# Fitting an antibody to MSMEG_5790

How can an antibody cover a surface where charged groups lie among greasy ones? Burying nonpolar side chains is usually favorable, but a charge taken out of water needs a partner. This site on MSMEG_5790/MSMEI_5637, an uncharacterized protein from Mycolicibacterium smegmatis, poses that problem with acidic loops beside strands bearing phenylalanines, valines and arginines.

Target sequence: MPAGVDLEKETVITGRVVDGSGQAVGGAFVRLLDGSDEFTAEVVASATGDFRFFAAPGTWTVRALSSAGNGNVTVAPTGAGIHEVDVKVA

Starting antibody Fv: VH: QVQLVQSGAEVKKPGSSVKVSCKASGGSFIRSSFSWVRQAPGQGLEYLGWIIPYSGYTKYNEKFKGRVTITADKSTSTAYMELSSLRSEDTAVYYCARRPFTSSSSGSGEYWGQGTMVTVSS VL: DVVMTQSPLSLPVTLGQPASISCRSSQSLVDFDGNTYLYWFQQRPGQSPRRLIYKVSNRASGVPDRFSGSGSGTDFTLKISRVEAEDVGVYYCMQVLQFPYTFGQGTKLEIK

The two are predicted to dock like this:
């Protein structure tokens, strides 16, 4: 978590991209889709599969595209803090 | 209420660098992505890259390999694009665009700065 | 890179008449999640680009209903049912399926 993040105010969606065996998948394109399933942002997951978004509370879809396959997951933070979710690709 | 104001026009010599600023107001700076797009005179639009300011996630169009650096300063709510080793074909209007991260069912929206003309002349 | 090809590149139109702009992508823009990542932008003279349509057919907030988008896979169309003077400008399709995101060449709409 970057220094200076105020977890009493910020909503953080974070996790790892993992394959079917649970192994981290680095370099995946991780896309954040809003409640209308509209493109919002895209990051490249770290070598260890990590991703992070600072977003408003509400319903989001995290979608991963990788060499190990594709996957998505829905996460619905209700307020501030860290909301962890892994994206399984196949 | 979201507004993006870019730095003023620049005239540069080939081989030099330019750094364009994009100051954001309204909304949450860190709950946004910032993109840079350019438009040569009388030409279409070309995507340079993007940043998610607080996290530092960046991605660059490989066409510019190593010449583009996109940064952000959360303390001033300002995104920057630096283009080095300037050539005459880099003459263009450079736009910043912001996409806020909201979960609204009507979409997140998209906001554009006014553009910054960069002229590269020998 | 995904290549986006527009036609026509120049489109003179009489006020009140319909206009149609075609866009073709070099590969399908349908993602595994079922979304088709094709966008349309308008750039009025002297202004910054403005998003008109997202995901083929969804109008962005504040876009008049005379603008509509359609298409599938690799072939897409932007239609203006009745052209108004304020519609003059350049229209771009854009893919957001994969980075780098790419634009068509633009179609300049003019009132004749």
């Amino acid at each position: 978590m970057p220094a200076g993040v105020d977890l009493e105010k910020e909503t953080v969606i974070t996790g790892r991209v993992v394959d079917g065996s649970g192994q981290a998948v680095g370099g995946a394109f991780v896309r954040l889709l809003d409640g209308s399933d509209e493109f919002t942002a895209e990051v490249v997951a770290s070598a260890t599969g990590d991703f992070r978004f600072f977003a408003a509370p509400g319903t989001w879809t995290v979608r991963a595209l990788s060499s190990a396959g594709n996957g998505n997951v829905t996460v619905a933070p209700t307020g501030a803090g860290i909301h962890e979710v892994d994206v399984k690709v196949a | 209420q979201v507004q993006l104001v870019q730095s003023g026009a620049e005239v540069k010599k080939p081989g030099s660098s330019v750094k364009v600023s994009c100051k954001a107001s309204g909304g949450s700076f860190i709950r946004s992505s910032f993109s840079w797009v350019r438009q040569a005179p009388g030409q279409g639009l070309e995507y340079l890259g993007w940043i998610i300011p607080y996290s530092g996630y960046t991605k660059y169009n490989e066409k510019f390999k190593g010449r583009v650096t996109i940064t952000a300063d959360k303390s001033t709510s300002t995104a920057y694009m630096e283009l080095s080793s300037l050539r005459s074909e880099d003459t263009a209007v450079y736009y910043c665009a912001r996409r806020p991260f909201t979960s609204s069912s009507s979409g997140s929206g998209e906001y554009w700065g006014q553009g910054t003309m960069v002229t590269v002349s020998s | 890179d995904v290549v986006m090809t527009q036609s026509p590149l120049s489109l003179p139109v009489t006020l009140g008449q319909p206009a149609s702009i075609s866009c073709r992508s070099s590969q399908s823009l349908v993602d595994f999640d079922g979304n088709t990542y094709l966008y349309w932008f308008q750039q009025r003279p002297g202004q910054s680009p403005r998003r008109l349509i997202y995901k083929v057919s969804n109008r962005a907030s504040g876009v008049p209903d005379r603008f509509s988008g359609s298409g599938s896979g690799t072939d897409f169309t932007l239609k203006i049912s009745r052209v108004e003077a304020e519609d003059v400008g350049v229209y771009y399709c854009m893919q957001v399926l994969q980075f780098p995101y790419t634009f068509g060449q633009g179609t300049k709409l003019e009132i004749k």

All structures and outcomes here are computed predictions, unverified by measurement. Antibody residues carry H: or L: for the heavy or light chain, and target residues have no prefix. Numbering is sequential along each chain. Each trial modifies the parent sequence, meaning the best design so far.

## Trial 1

Problem: How should the L:Y37W variant rank against the parent sequence in binding the target?

Solution: Level with it, by prediction, so the parent stays. In CDR-L1, L:Tyr37 rests against Phe39. The larger tryptophan also reaches Leu33 and Glu38, but L:Tyr101 loses its contact with Phe39, so the gains and losses may cancel.

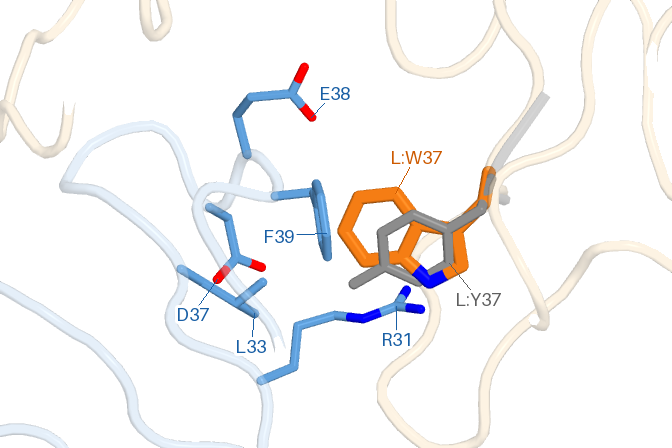
L:Y37W, with the old side chain in gray, the new one in orange, and target residues including Leu33, Glu38 and Phe39 in blue. Each close-up shows one of several predicted models, with close polar atoms joined by dashes; the description keeps to bonds found in a majority of the models.

## Trial 2

Problem: Does the variant with H:T102S and L:V96I gain or lose affinity?

Solution: It gains predicted affinity and becomes the parent sequence. In CDR-L3, isoleucine keeps valine's backbone hydrogen bond to Arg31 and its packing against Phe39, where an extra carbon may fill space better. In CDR-H3, serine still grazes Asp34 and Trp60 but no longer Ala56. Neither substitution can be credited alone.

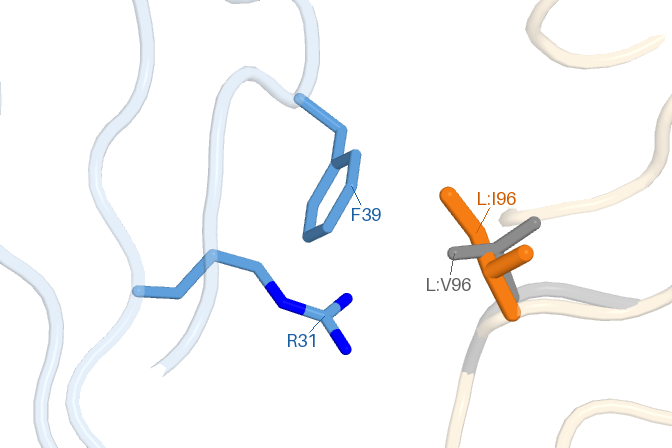
L:V96I beside target Arg31 and Phe39.

## Trial 3

Problem: Do H:S103A and L:Y37W together improve binding?

Solution: Yes, slightly, in the model, and both are carried forward. H:Ala103 gives up serine's hydrogen bond to the Pro57 backbone but keeps its backbone bond to Gly35 and its contacts with Gly58 and Trp60. L:Tyr37, which lies against Arg31 in this parent, becomes a tryptophan covering Leu33 and Phe39. That nonpolar fit may help, although tryptophan alone is neutral in the starting design.

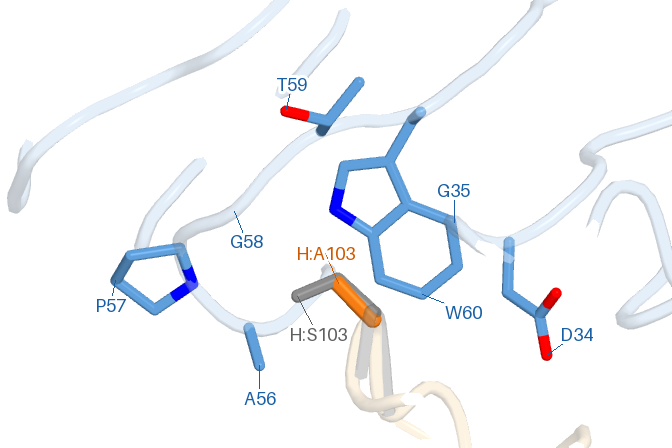
H:S103A with target Gly35, Pro57, Gly58 and Trp60.

## Trial 4

Problem: Does the variant with H:P100L and H:S102T lose affinity?

Solution: No, predicted affinity is preserved, and the parent stays. Leucine, like proline, only brushes Thr40. Threonine adds faint contacts with Thr40 and Ala56 to those with Asp34 and Trp60. Both CDR-H3 side chains remain marginal to the interface, which may explain the tolerance.

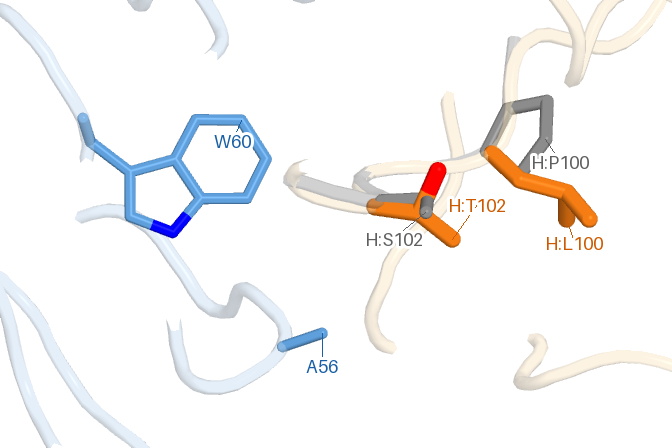
H:S102T and H:P100L with target Ala56 and Trp60.

## Trial 5

Problem: Do H:Y54M and L:I96F reduce how well the antibody holds the target?

Solution: Yes, the modelled hold is reduced, and the pair is dropped. Methionine in CDR-H2 keeps tyrosine's partners, Val5 and Phe54, while L:Phe96 keeps Arg31 and Phe39. These contacts do not explain the loss, though a flexible chain replacing a ring, or a ring replacing isoleucine, could fit less well.

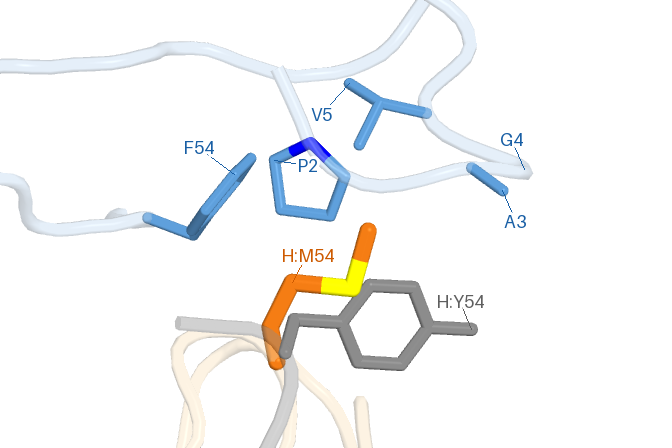
H:Y54M near target Val5 and Phe54.

## Trial 6

Problem: Does H:S105P help or hurt?

Solution: Neither, by prediction, so the parent stays. Serine in CDR-H3 hardly reaches Ser36, whereas proline makes a backbone hydrogen bond to it, necessarily through its carbonyl. Elsewhere H:Lys59 leaves Phe29, and the exchange brings no net advantage.

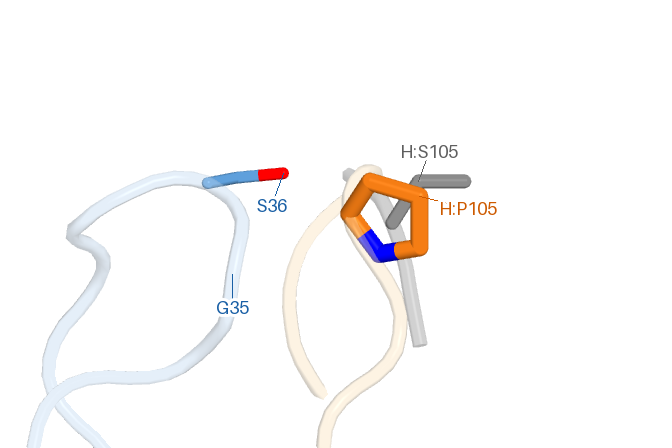
H:S105P beside target Gly35 and Ser36.

## Trial 7

Problem: How should the H:K59V variant rank against the parent sequence?

Solution: Below it in predicted binding, so it is discarded. In CDR-H2, lysine's long side chain lies against Phe29, while the short, branched valine merely skims Val44. Hydrogen bonds to the Arg52 and Phe39 backbones also disappear elsewhere. Lost reach may contribute, but the Phe29 contact also vanishes in trials 4 and 6 without penalty.

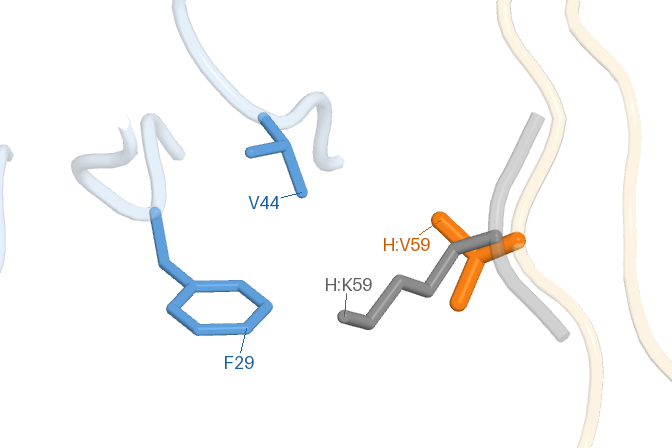
H:K59V with target Phe29 and Val44.

## Trial 8

Problem: Does combining H:K59L with H:R99Y gain or lose affinity?

Solution: Neither; computed affinity is conserved, and the parent stays. Leucine reaches both Phe29 and Val44, suggesting that hydrocarbon length matters more here than charge. In CDR-H3, tyrosine loses arginine's packing against Phe39 and hydrogen bond to its backbone, and only grazes Thr40. One substitution could be masking the other.

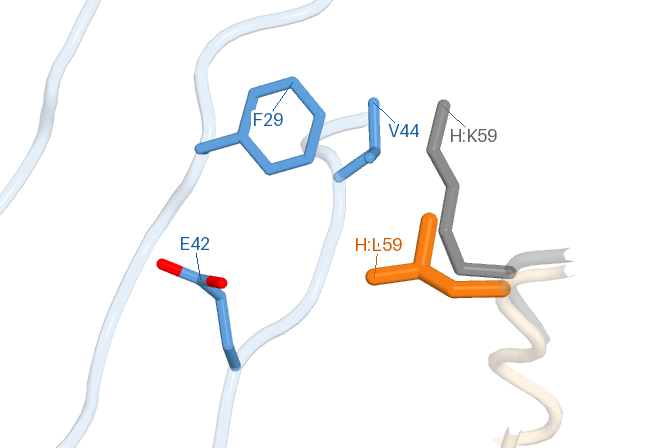
H:K59L with target Phe29, Glu42 and Val44.

## Trial 9

Problem: Do H:I30Y and H:G107K improve binding?

Solution: No, predicted binding worsens, and neither is kept. In CDR-H1, H:Ile30 fits against Glu10 and Phe54, whereas tyrosine retains only a faint touch on Glu10. The ring may suit this space poorly. Neither glycine nor lysine at H:107 contacts the target steadily, but replacing glycine could restrict the shape of CDR-H3.

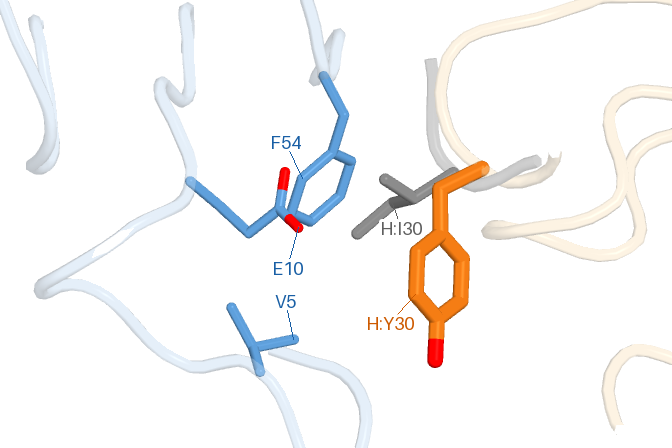
H:I30Y near target Val5, Glu10 and Phe54.

## Trial 10

Problem: Does the variant with L:Y39D and L:I96D lose affinity?

Solution: Yes, the predicted loss is large, and the parent stays. L:Tyr39 in CDR-L1 both hydrogen-bonds to and packs against Glu38, while aspartate does neither. L:Asp96 keeps the backbone bond to Arg31 but sets a carboxylate against nonpolar Phe39. Two new negative charges facing an acidic loop probably incur both repulsion and the cost of shedding water.

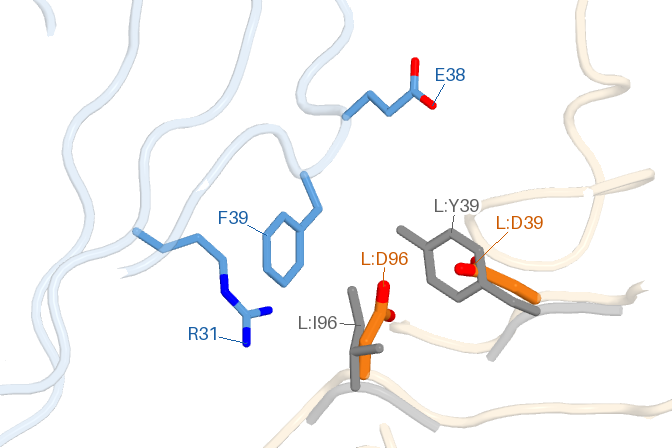
L:I96D and L:Y39D with target Arg31, Glu38 and Phe39.

## Trial 11

Problem: Do H:W50K and H:I52M loosen the antibody's hold?

Solution: No, the modelled hold is about the same, and the parent stays. In CDR-H2, lysine preserves tryptophan's hydrogen bond to the Glu42 backbone but loses the ring's packing. Methionine settles against Val43, which isoleucine only brushes, and may compensate along this strand.

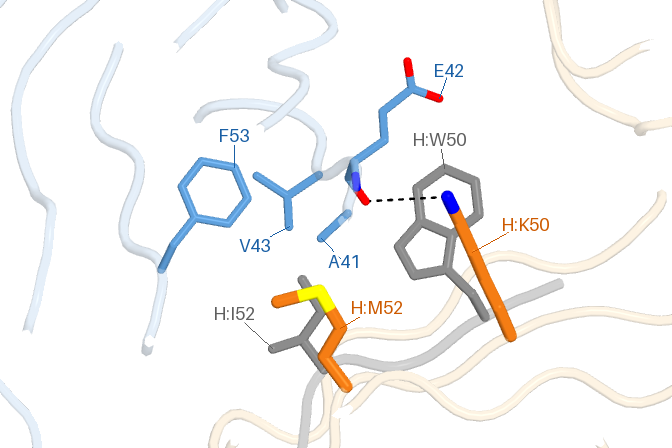
H:I52M and H:W50K with target Ala41, Glu42, Val43 and Phe53.

## Trial 12

Problem: Do H:S102T and L:I96V help or hurt?

Solution: They hurt predicted binding slightly and are dropped. This reverses trial 2: threonine again grazes Ala56, and valine keeps isoleucine's partners, Arg31 and Phe39. Because H:S102T is tolerated in trial 4, the smaller side chain at L:96 is the likelier cause, though it is not tested alone.

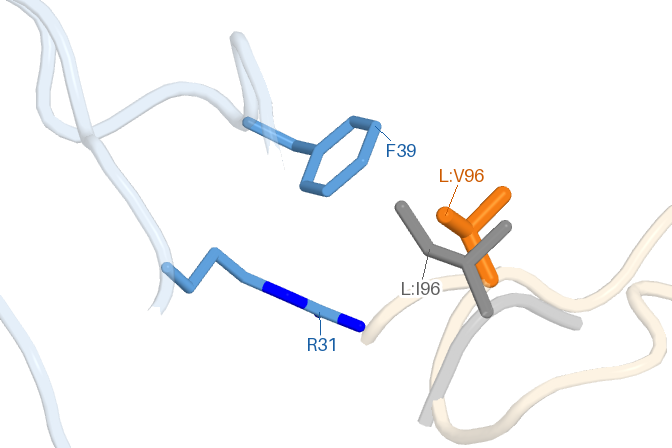
L:I96V beside target Arg31 and Phe39.

## Trial 13

Problem: Where should the variant with H:Y54F and L:Y101W rank?

Solution: Level with the parent sequence in the model, so it is not adopted. H:Phe54 keeps target Val5 and Phe54 and adds Pro2, suggesting that the hydroxyl is dispensable. In CDR-L3, tryptophan trades tyrosine's hydrogen bond to Glu42 for contact with Phe39.

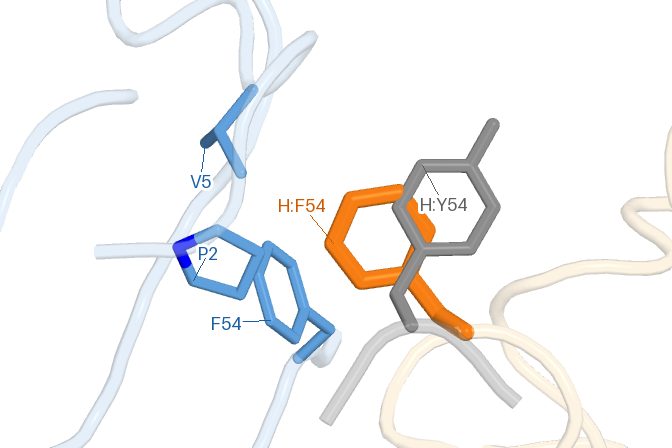
H:Y54F with target Pro2, Val5 and Phe54.

## Trial 14

Problem: Does the variant with H:R31I and L:I96V gain or lose affinity?

Solution: It loses a great deal of predicted affinity and is discarded. H:Arg31 in CDR-H1 forms a salt bridge with Glu10 and lies along Phe54, Ala55 and Ala56. Isoleucine keeps only Phe54 and Ala55. L:Val96 retains its position's contacts and accompanies just a slight loss in trial 12, so the missing salt bridge is the stronger suspect.

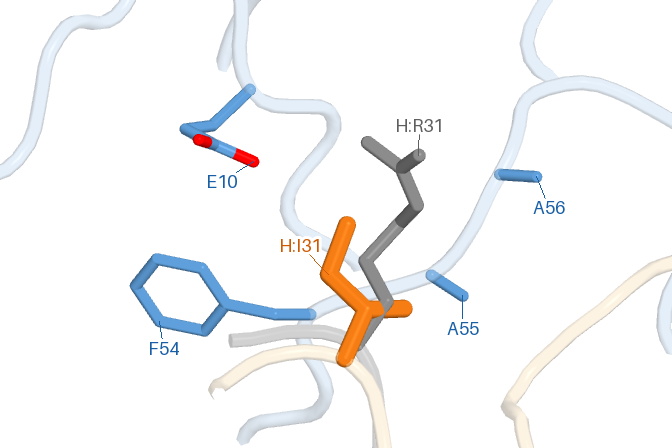
H:R31I with target Glu10, Phe54, Ala55 and Ala56.

## Trial 15

Problem: Do H:R31L and H:G107K improve binding?

Solution: No, they are predicted to weaken it, and the parent stays. Leucine also keeps Phe54 and Ala55 while losing Ala56 and the Glu10 salt bridge, again suggesting that hydrocarbon cannot replace arginine here. H:Lys107 finds no stable partner, but it appears in trial 9 too and may share responsibility.

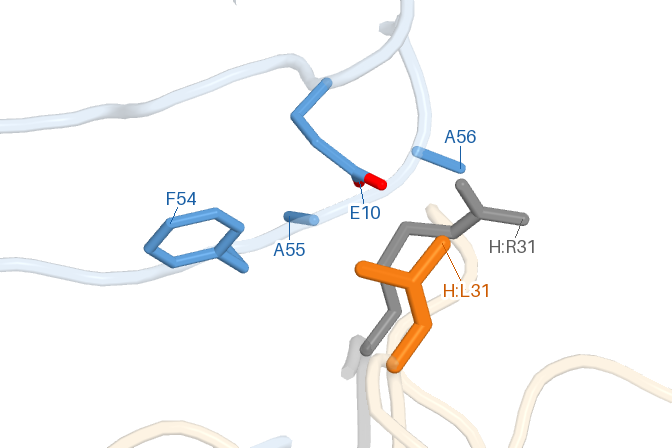
H:R31L with target Glu10, Phe54, Ala55 and Ala56.

## Trial 16

Problem: Does the L:F32Q variant lose affinity?

Solution: Yes, computed affinity falls sharply, so phenylalanine stays. This CDR-L1 ring spreads across Arg63, Leu65, Asn70 and Gly71. Glutamine contacts only Asn70, and its new hydrogen bond there apparently cannot replace that broad coverage. The salt bridge from framework L:Arg51 to Glu38 is lost as well.

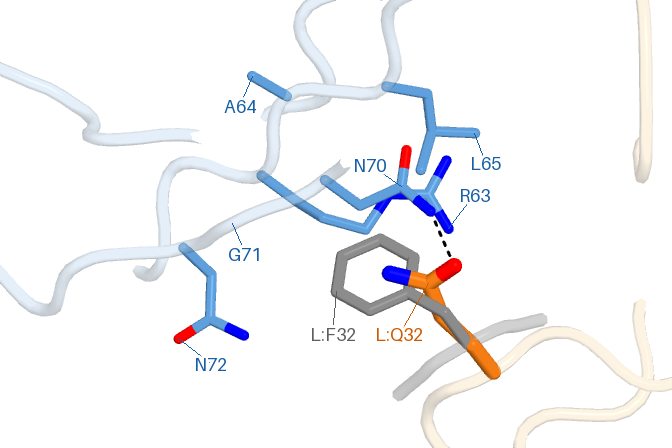
L:F32Q with target Arg63, Leu65, Asn70 and Gly71.

## Trial 17

Problem: Does H:F101L reduce the antibody's hold on the target?

Solution: No, the predicted hold becomes firmer, and this becomes the parent sequence. In CDR-H3, phenylalanine rests on Thr40 and Ala41. Leucine nestles among Leu32, Ala41, Phe53 and Ala55 and forms a backbone-to-backbone hydrogen bond with Ala56. The smaller, branched side chain probably fits this nonpolar patch better than a flat ring.

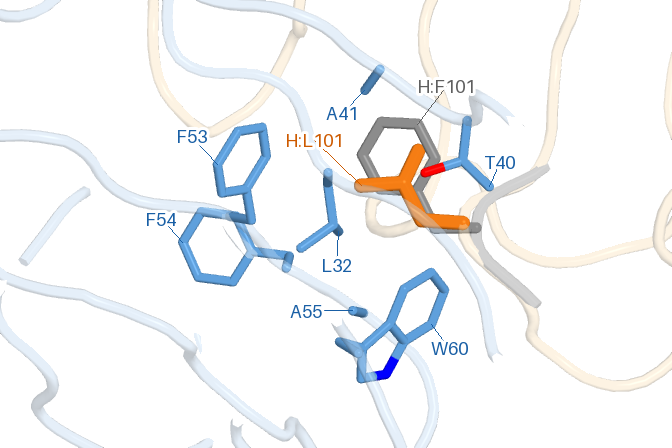
H:F101L among target Leu32, Thr40, Ala41, Phe53 and Ala55.

## Trial 18

Problem: Do H:I52V and H:S55D help or hurt?

Solution: They hurt modelled binding and are dropped. In CDR-H2, valine makes fuller contact with Val43 than isoleucine does, and aspartate replaces serine's hydrogen bond to the Arg52 backbone with a salt bridge to its side chain. These apparent gains do not explain the result. The cost of dehydrating aspartate, or lost contacts elsewhere with Val5, Asp50 and Ala56, may outweigh them.

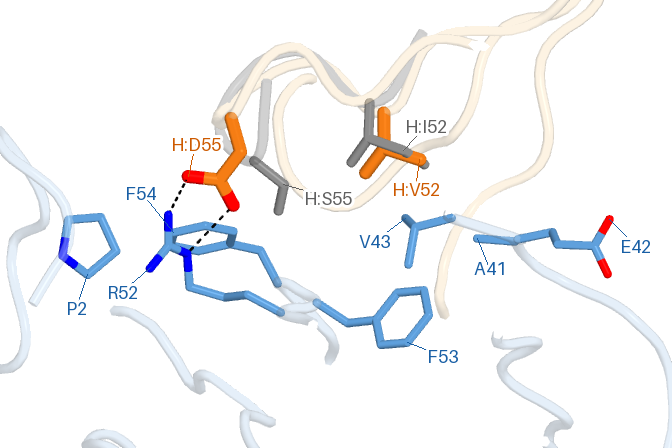
H:S55D and H:I52V with target Val43, Arg52 and their neighbors.

## Trial 19

Problem: How should the L:N35H variant rank against the parent sequence?

Solution: Level with it in predicted binding, so the parent stays. Asparagine in CDR-L1 hydrogen-bonds to Asp37, whereas histidine leans against it. This loop residue seems to accept either kind of contact.

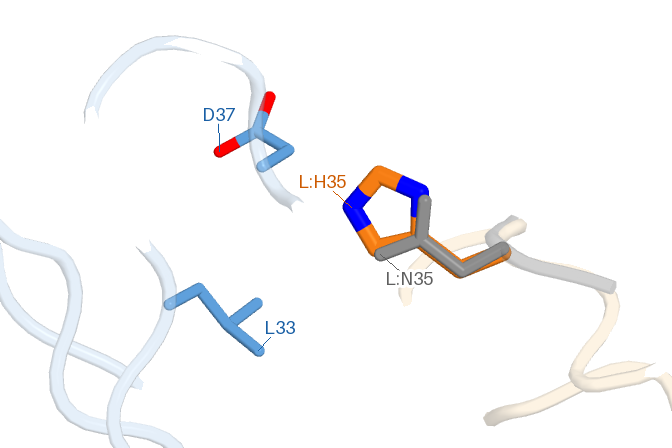
L:N35H near target Leu33 and Asp37.

## What this target wants

The best design overall comes from trial 17 and carries H:F101L, H:T102S, H:S103A, L:Y37W and L:V96I. It is predicted to bind far better than the start, with a confidently modelled interface.

Final sequence: VH: QVQLVQSGAEVKKPGSSVKVSCKASGGSFIRSSFSWVRQAPGQGLEYLGWIIPYSGYTKYNEKFKGRVTITADKSTSTAYMELSSLRSEDTAVYYCARRPLSASSSGSGEYWGQGTMVTVSS VL: DVVMTQSPLSLPVTLGQPASISCRSSQSLVDFDGNTWLYWFQQRPGQSPRRLIYKVSNRASGVPDRFSGSGSGTDFTLKISRVEAEDVGVYYCMQILQFPYTFGQGTKLEIK

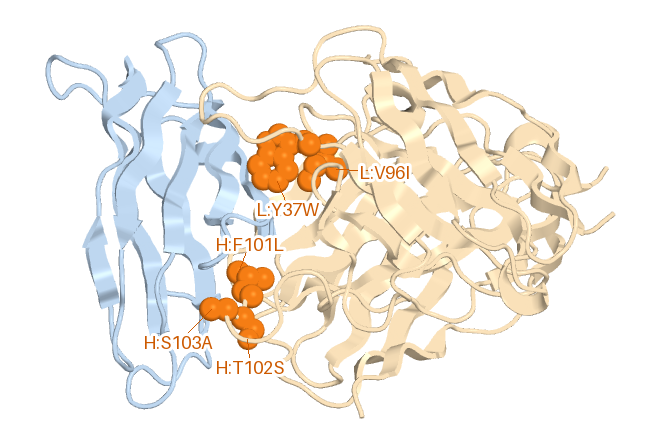
The final complex, with the target in pale blue, the antibody in pale orange, and side chains that differ from the start as orange spheres.

The predictions favor nonpolar side chains shaped to their patch. The clearest cases, each tested by a single substitution, are leucine at H:101 against Leu32, Ala41, Phe53 and Ala55, and phenylalanine at L:32 across Arg63, Asn70 and Gly71. Paired substitutions support isoleucine at L:96 and tryptophan at L:37 around Phe39, together with small residues at H:102 and H:103. The results also favor keeping H:Ile30, a ring at H:54, and enough length at H:59 to reach Phe29.

For the target's charges, the predictions favor retaining partners: above all H:Arg31 for Glu10, and probably L:Tyr39 and L:Arg51 for Glu38. They disfavor adding carboxylates near Glu38 and Phe39, replacing H:Arg31 with plain hydrocarbon, and trading broad aromatic coverage for a single hydrogen bond.